A phenylalanine just past the end of a short, leucine-bearing helix was the landmark of this site on a single-stranded DNA-binding protein from Photobacterium. A nanobody was modelled against it, and each mutant was compared with the best design so far, called the reference. All structures and binding outcomes here were predicted, with no laboratory measurement behind them.

Target sequence: MQNLLSIDGDLITCRVMSVRVKQGTNGPFGSINVVTQRRKNNPEYSQNNLNVSKYIYCDEYYWVNISGAIAKKLVQNPQGLNSGDELIIKYEAGQYIKTGDQYPIITMQAKSILLHITKVELDCLKHNFPKQRNYSSKHNQVSQYANVPQKYNSPPTDRWSSQPA

Starting nanobody: EVQLVESGGGLVQAGGSLRLSCAASGFTSRILATTWYRQAPGKEREWVAAINYKGNTFYADSVKGRFTISRDNSKNTVYLQMNSLKPEDTAVYYCNVYRLLPDGRLKDYWGQGTQVTVSS

Predicted structure:
Amino acid sequence: MQNLLSIDGDLITCRVMSVRVKQGTNGPFGSINVVTQRRKNNPEYSQNNLNVSKYIYCDEYYWVNISGAIAKKLVQNPQGLNSGDELIIKYEAGQYIKTGDQYPIITMQAKSILLHITKVELDCLKHNFPKQRNYSSKHNQVSQYANVPQKYNSPPTDRWSSQPA
Amino acid sequence: EVQLVESGGGLVQAGGSLRLSCAASGFTSRILATTWYRQAPGKEREWVAAINYKGNTFYADSVKGRFTISRDNSKNTVYLQMNSLKPEDTAVYYCNVYRLLPDGRLKDYWGQGTQVTVSS
Repeated sequence: MQNLLSIDGDLITCRVMSVRVKQGTNGPFGSINVVTQRRKNNPEYSQNNLNVSKYIYCDEYYWVNISGAIAKKLVQNPQGLNSGDELIIKYEAGQYIKTGDQYPIITMQAKSILLHITKVELDCLKHNFPKQRNYSSKHNQVSQYANVPQKYNSPPTDRWSSQPA
Repeated sequence: EVQLVESGGGLVQAGGSLRLSCAASGFTSRILATTWYRQAPGKEREWVAAINYKGNTFYADSVKGRFTISRDNSKNTVYLQMNSLKPEDTAVYYCNVYRLLPDGRLKDYWGQGTQVTVSS
């Protein structure tokens, strides 16, 4: 008996790093490499050092699988989603353990793209953003941590690794 | 800073309707998406619906055809019209807003939630 835990309701806000899409025999499929940020307590913040922000934001990288209508649009127009674009994706999470491995591989399947902002649109919106008051701009923070090794999910199929460009 | 206030929750019998409101105040420029989540006791938080700045709307399968999300830009308010309510819709409903920051990142903001209780 196999019991699969399906978790519905999660969204990921992310920036596109790369897109891989292909027309397969069972329909179009692919994956999107994305970066998102996770808030963590700043290890330098303490009662003895209040000169730094309480929180820092660390980059995390994921592969989000795509299929169906999302993949079909990208097979037909590969320039429809590019590096630097930002997305809000509704996904379904899962996991599996490769034969011989001790830890699971996280899977993420895109169910819909709730927001897609191209890099061009982002640049235009930034130029039209109203000026913030000085005290508001002092609260912005940027991640300063170096990249950590990828220990998250991998692309969905070995067919990607064995096929020519 | 963006502040969100949900309202419109309450007790209703199955088959009834409620309209939730999410009113945004503060620095509300460049709000690019608003979403509704819900959380029932003992369960994980569940996404319900979304509307983006282009006016596109999205729904979880469990609420399609019964719930409608809409926006009134003049009031900086997003609504969730909930019809044909079921006991399974009982939850605290939260709105969540995604705003574009000057550095190009999207940041989300959460309200405190409004209780919806559907009796059989």

Numbering runs sequentially along each chain and follows no antibody scheme.

## Mutant 1: positions 50 and 107

Ala50Arg + Lys107Gly appeared strongly detrimental to predicted binding. The binder's Ala50, in CDR2, had grazed the target's Leu114, while Lys107 in CDR3 had no lasting contact. The mutant could not be placed reliably on the target. A long, charged arginine may have fitted poorly beside that leucine, but the glycine could also have unsettled CDR3.

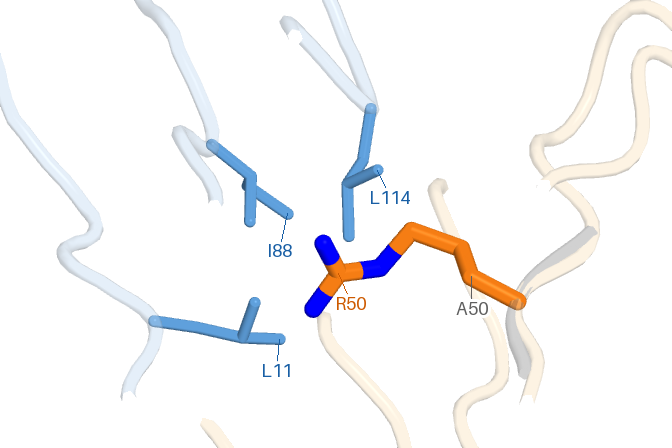
Ala50Arg, laid onto the earlier pose near the target's Leu11, Ile88 and Leu114, with the old side chain gray, the new one orange and target residues blue. In every panel, a dashed line is a polar contact in that particular model; the text follows the consensus of the predictions, so the two can differ.

## Mutant 2: position 104

Under Gly104Lys, predicted affinity for the target went down sharply. This CDR3 glycine had lightly brushed the target's Arg15, Glu86, Leu122 and Lys126, and with lysine no trustworthy pose emerged. The loop may have needed glycine's small size or backbone freedom.

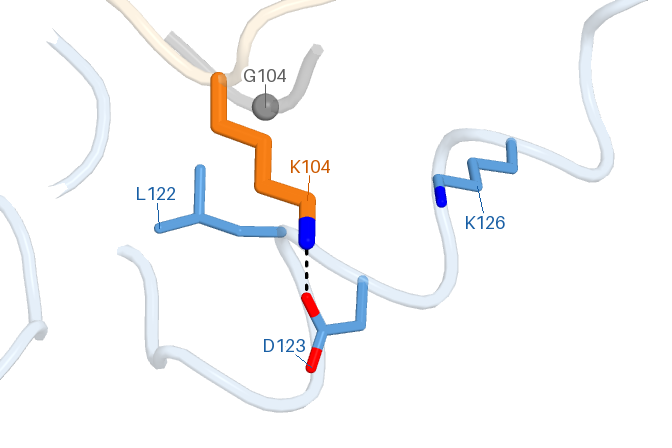
Gly104Lys with the target's Leu122, Asp123 and Lys126.

## Mutant 3: position 99

What Arg99Val did, basically, was boost predicted binding, and it became the reference. Neither side chain at this CDR3 position kept a steady contact with the target, but the pose shifted. The binder's Ile31 met the target's Tyr145, its Tyr53 met Ile117, and its Tyr37 moved from Leu11 to Asp8. Binder Arg105 lost its hydrogen bond to target Gln37, and binder Leu106 left Ile88. Any benefit was probably indirect, perhaps through valine's preference for an extended backbone.

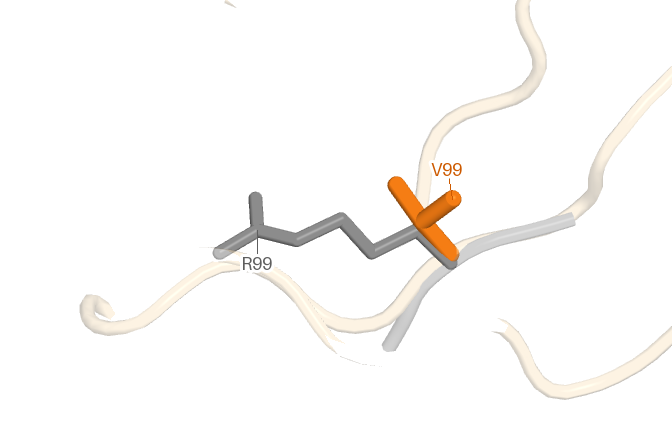
Arg99Val, with the old binder laid onto the new pose and no target residue close enough to draw.

## Mutant 4: position 104

With Gly104Leu, the binder's modelled hold on the target became much looser. Where glycine had only skimmed the target's Lys126, leucine lay against both it and Leu122. The pose moved, however, and the binder's Tyr37, Phe58 and Asn76 lost the target's Asp8, Ser161 and Gln144, respectively. Charged and greasy replacements had both fared badly, suggesting that glycine itself mattered.

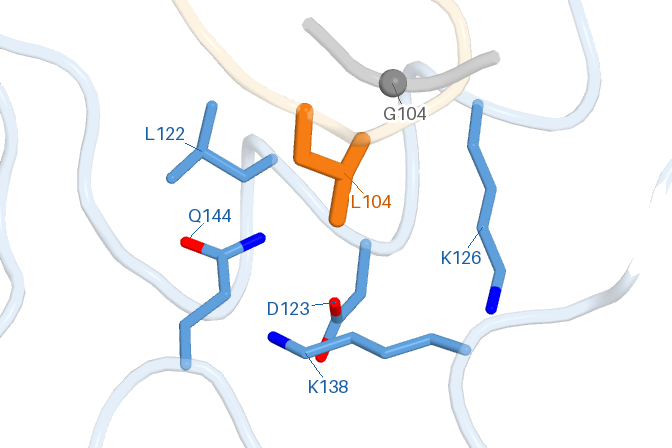
Gly104Leu, with the old binder laid onto the new pose, near the target's Leu122, Asp123 and Lys126.

## Mutant 5: position 56

Asn56Ser appeared beneficial to predicted binding and joined Val99 in the reference. In CDR2, asparagine had hydrogen-bonded to the target's Ser161, whereas serine nestled against Asp158 and bonded to it instead. A short hydroxyl side chain is a good partner for a carboxylate, which may explain the gain. The backbone of binder Gly26 also bonded to target Gln144, while binder Phe58 left Ser161.

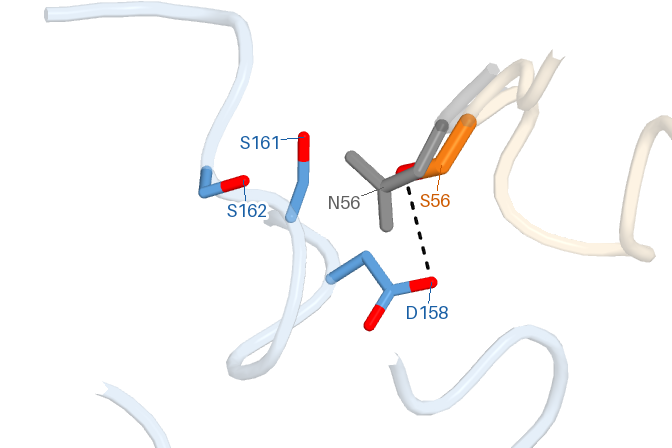
Asn56Ser with the target's Asp158, Ser161 and Ser162.

## Mutant 6: position 105

Under Arg105Tyr, computed affinity went down. The CDR3 arginine had only glancing contact with the target's Met1 and Gln2, and tyrosine found no regular partner. So small a change in contacts did not explain the decline.

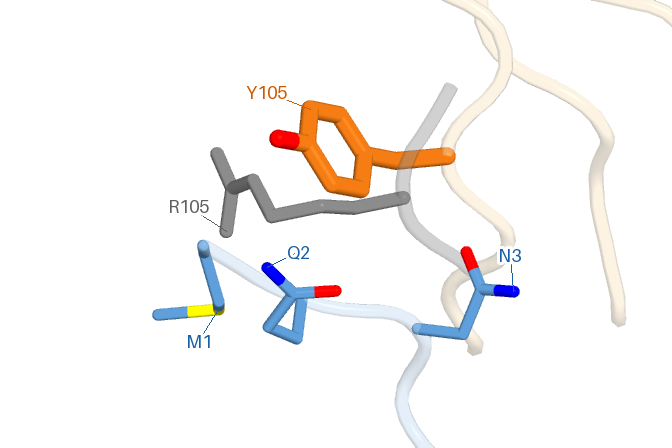
Arg105Tyr with the target's Met1, Gln2 and Asn3.

## Mutant 7: positions 35 and 57

What Thr35Val + Thr57Tyr did was greatly reduce predicted binding. Binder position 35, in CDR1, just reached the target's Leu11 before and after, and position 57, in CDR2, had no steady partner either way. The pose shifted, bringing binder Asn52 against target Leu115. These contacts did not account for the loss, and neither mutation could be singled out.

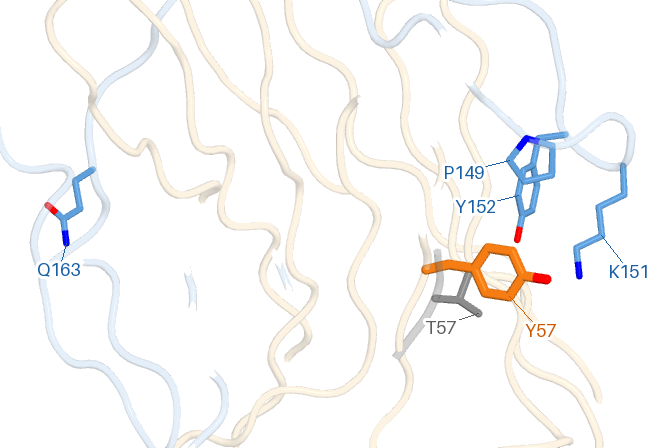
Thr57Tyr with the target's Pro149, Lys151, Tyr152 and Gln163.

## Mutant 8: position 100

The change was Leu100Gln, and the modelled grip was far looser. This CDR3 leucine had rested on the target's Leu122, Leu125, Lys126 and Phe129, along the helix and just beyond. With glutamine, no dependable pose was found. An amide on this largely oily surface would give up water with little in return, a likely reason for the result.

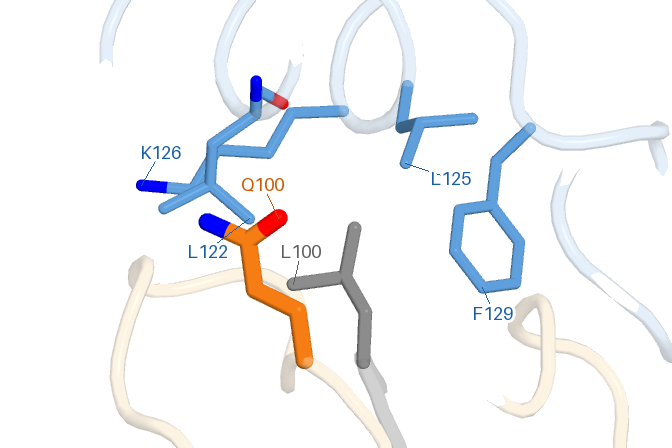
Leu100Gln, laid onto the earlier pose, with the target's Leu122, Leu125, Lys126 and Phe129.

## Mutant 9: position 106

Leu106Ala appeared detrimental to computed binding. The CDR3 leucine had leaned on the target's Glu86 and Leu122, while alanine hardly reached Glu86. As the pose shifted, the binder's Gly26 and Ile31 lost the target's Gln144, and its Arg45 lost a salt bridge to Asp8. Leucine's bulk probably helped to seat the loop.

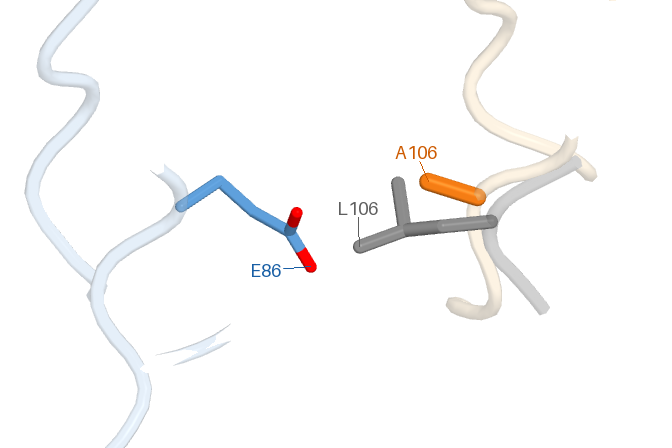
Leu106Ala, with the old binder laid onto the new pose, beside the target's Glu86.

## Mutant 10: positions 32 and 58

Under Leu32Ile + Phe58Tyr, predicted affinity fell steeply. The binder's Leu32, in CDR1, had sat against the target's Leu115 and Ile117, and its Phe58, in CDR2, against Ile113 and Leu114. The mutant had no convincing pose. Either isoleucine's branching near the backbone or tyrosine's added hydroxyl could have spoiled a snug hydrophobic fit.

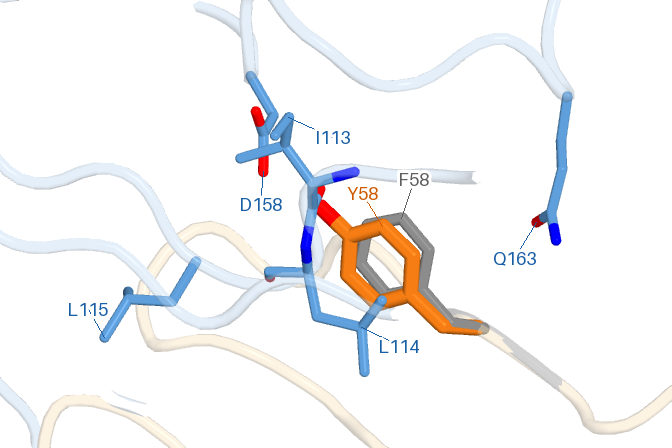
Phe58Tyr, laid onto the earlier pose, with the target's Ile113, Leu114 and Leu115.

## Mutant 11: position 32

What Leu32Tyr did was reduce modelled binding. Tyrosine kept leucine's partners, the target's Leu115 and Ile117, but the binder moved. Its Ala50, Leu100 and Leu106 gained contacts, while its Gly26 and Ile31 lost the target's Gln144 and its Arg30 lost Phe129. The rigid ring may have fitted only by displacing the rest of CDR1.

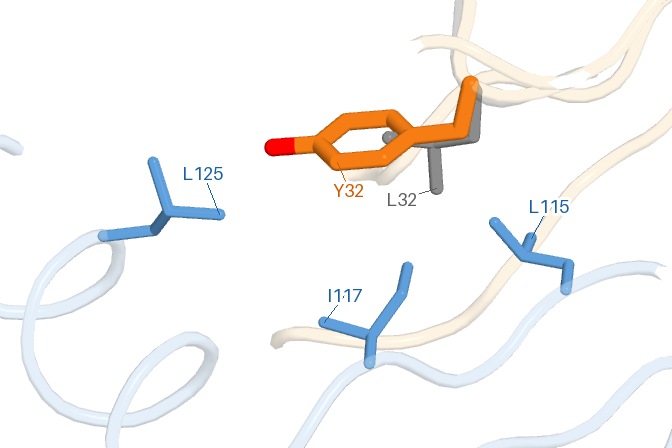
Leu32Tyr, with the old binder laid onto the new pose, near the target's Leu115, Ile117 and Leu125.

## Mutant 12: positions 32 and 33

With Leu32Met + Ala33Leu, the predicted hold became tighter, and both mutations entered the reference. Methionine kept the target's Leu115 and Ile117 and added Ala146. Next along CDR1, alanine had scarcely reached the target's Ile88, but leucine pressed against it and Leu114.

The pose adjusted, with binder Arg30 gaining target Leu125 and binder Leu106 gaining Thr13 and Ile88, while the binder's Gly26, Tyr37 and Tyr53 each gave up a partner. Fuller coverage of the hydrophobic strands probably helped, though the credit could not be divided between the mutations.

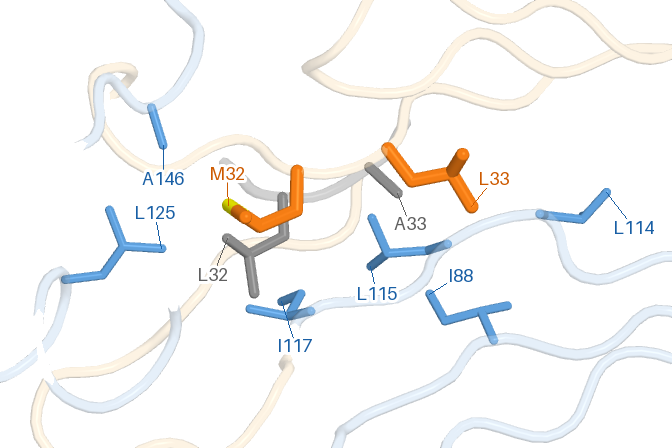
Leu32Met + Ala33Leu with the target's Ile88, Leu114, Leu115, Ile117 and Ala146.

## Mutant 13: position 100

Leu100Asp appeared highly detrimental to predicted binding. Leucine had covered the target's Leu122 and Leu125, and aspartate kept only Leu125. In the altered pose, binder Arg30 lost target Leu125, Phe129 and its hydrogen bond to the Asn128 backbone. As with glutamine, a polar group seemed ill suited to this patch, and the target's nearby Glu86 may have added repulsion.

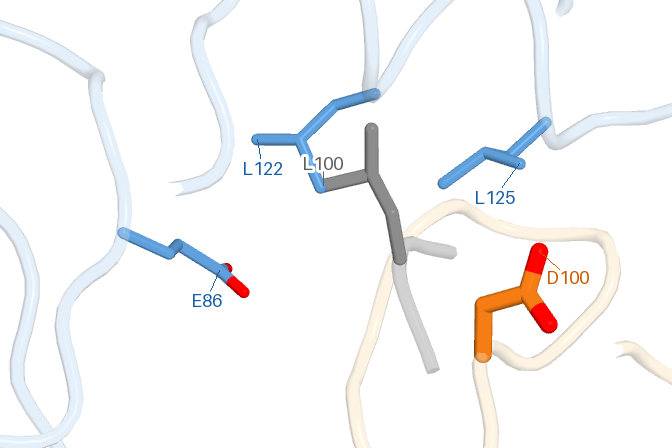
Leu100Asp with the target's Glu86, Leu122 and Leu125.

## Mutant 14: positions 56 and 100

Under Ser56Thr + Leu100Lys, expected affinity went down. Threonine lost serine's hydrogen bond and contact with the target's Asp158. Lysine retained the target's Leu122 and Leu125, presumably through its hydrocarbon stem, and formed a salt bridge with Glu86. Yet the pose shifted, and binder Arg30 again lost Leu125, Asn128 and Phe129. The new salt bridge did not rescue the pair, and either mutation could have caused the decline.

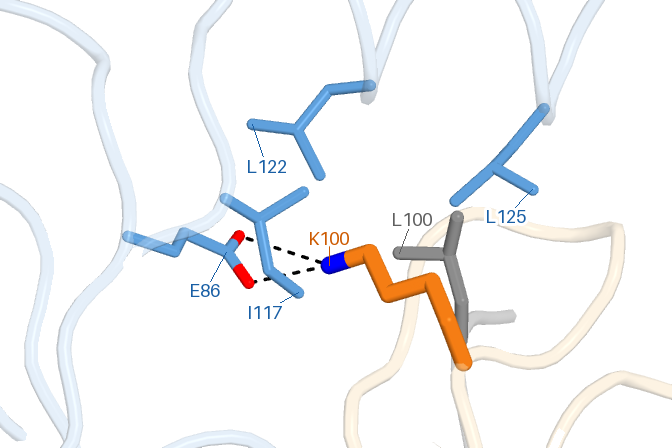
Leu100Lys with the target's Glu86, Ile117, Leu122 and Leu125.

## Mutant 15: position 98

What Tyr98Gly did was cut predicted binding drastically. The CDR3 tyrosine had lain against the target's Ile88, and glycine made no lasting contact. The binder repositioned, its Arg30 losing the target's Leu125 and Asn128 and its Ile31 losing Tyr145. Removing the ring probably left a gap and loosened the base of the loop.

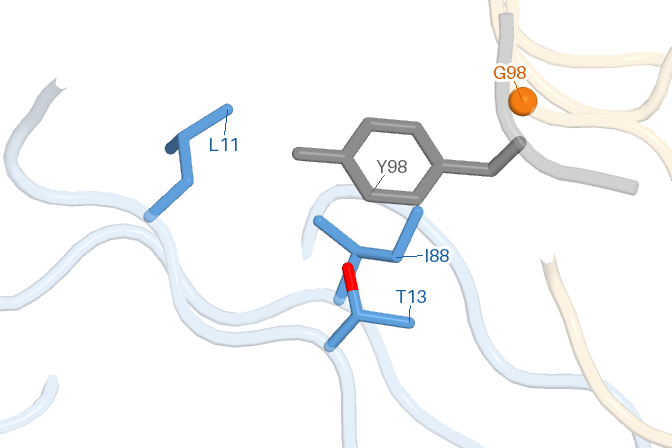
Tyr98Gly with the target's Leu11, Thr13 and Ile88.

## What the target wants

The best design was mutant 12, carrying Leu32Met + Ala33Leu + Asn56Ser + Arg99Val. It was predicted to bind far better than the starting nanobody, with a confidently modelled interface.

Final nanobody: EVQLVESGGGLVQAGGSLRLSCAASGFTSRIMLTTWYRQAPGKEREWVAAINYKGSTFYADSVKGRFTISRDNSKNTVYLQMNSLKPEDTAVYYCNVYVLLPDGRLKDYWGQGTQVTVSS

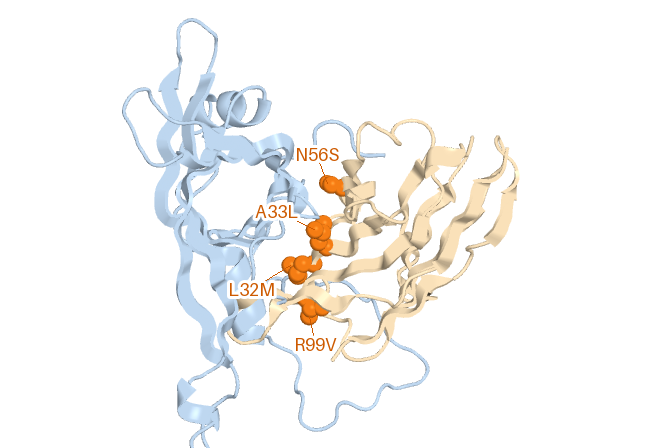
The whole final complex, with the target pale blue, the binder pale orange and side chains that differ from the start as orange spheres.

The predictions favored hydrophobic cover for the target's strands and helix. The binder's Met32, Leu33, Phe58, Tyr98 and Leu106 covered the strand residues Ile88, Ile113, Leu114, Leu115 and Ile117, while its Leu100 sat on the helix at Leu122 and Leu125. Flexible methionine at 32 and leucine at 33 were favored as a pair, and valine at 99 seemed to help indirectly.

Polar contacts framed that core. The binder's small Ser56 hydroxyl bonded to the target's Asp158, and its Lys54 paired with Glu121. Binder Arg30 lay against target Phe129 and bonded to the helix backbone, contacts that several poorer mutants lost, although positions 30 and 54 were never varied themselves.

The predictions argued against polar or charged residues at binder position 100, trimming Tyr98 or Leu106, and tyrosine at 32 or 105. They also favored keeping glycine at 104, where even a leucine that added contacts left the whole complex much weaker in the model.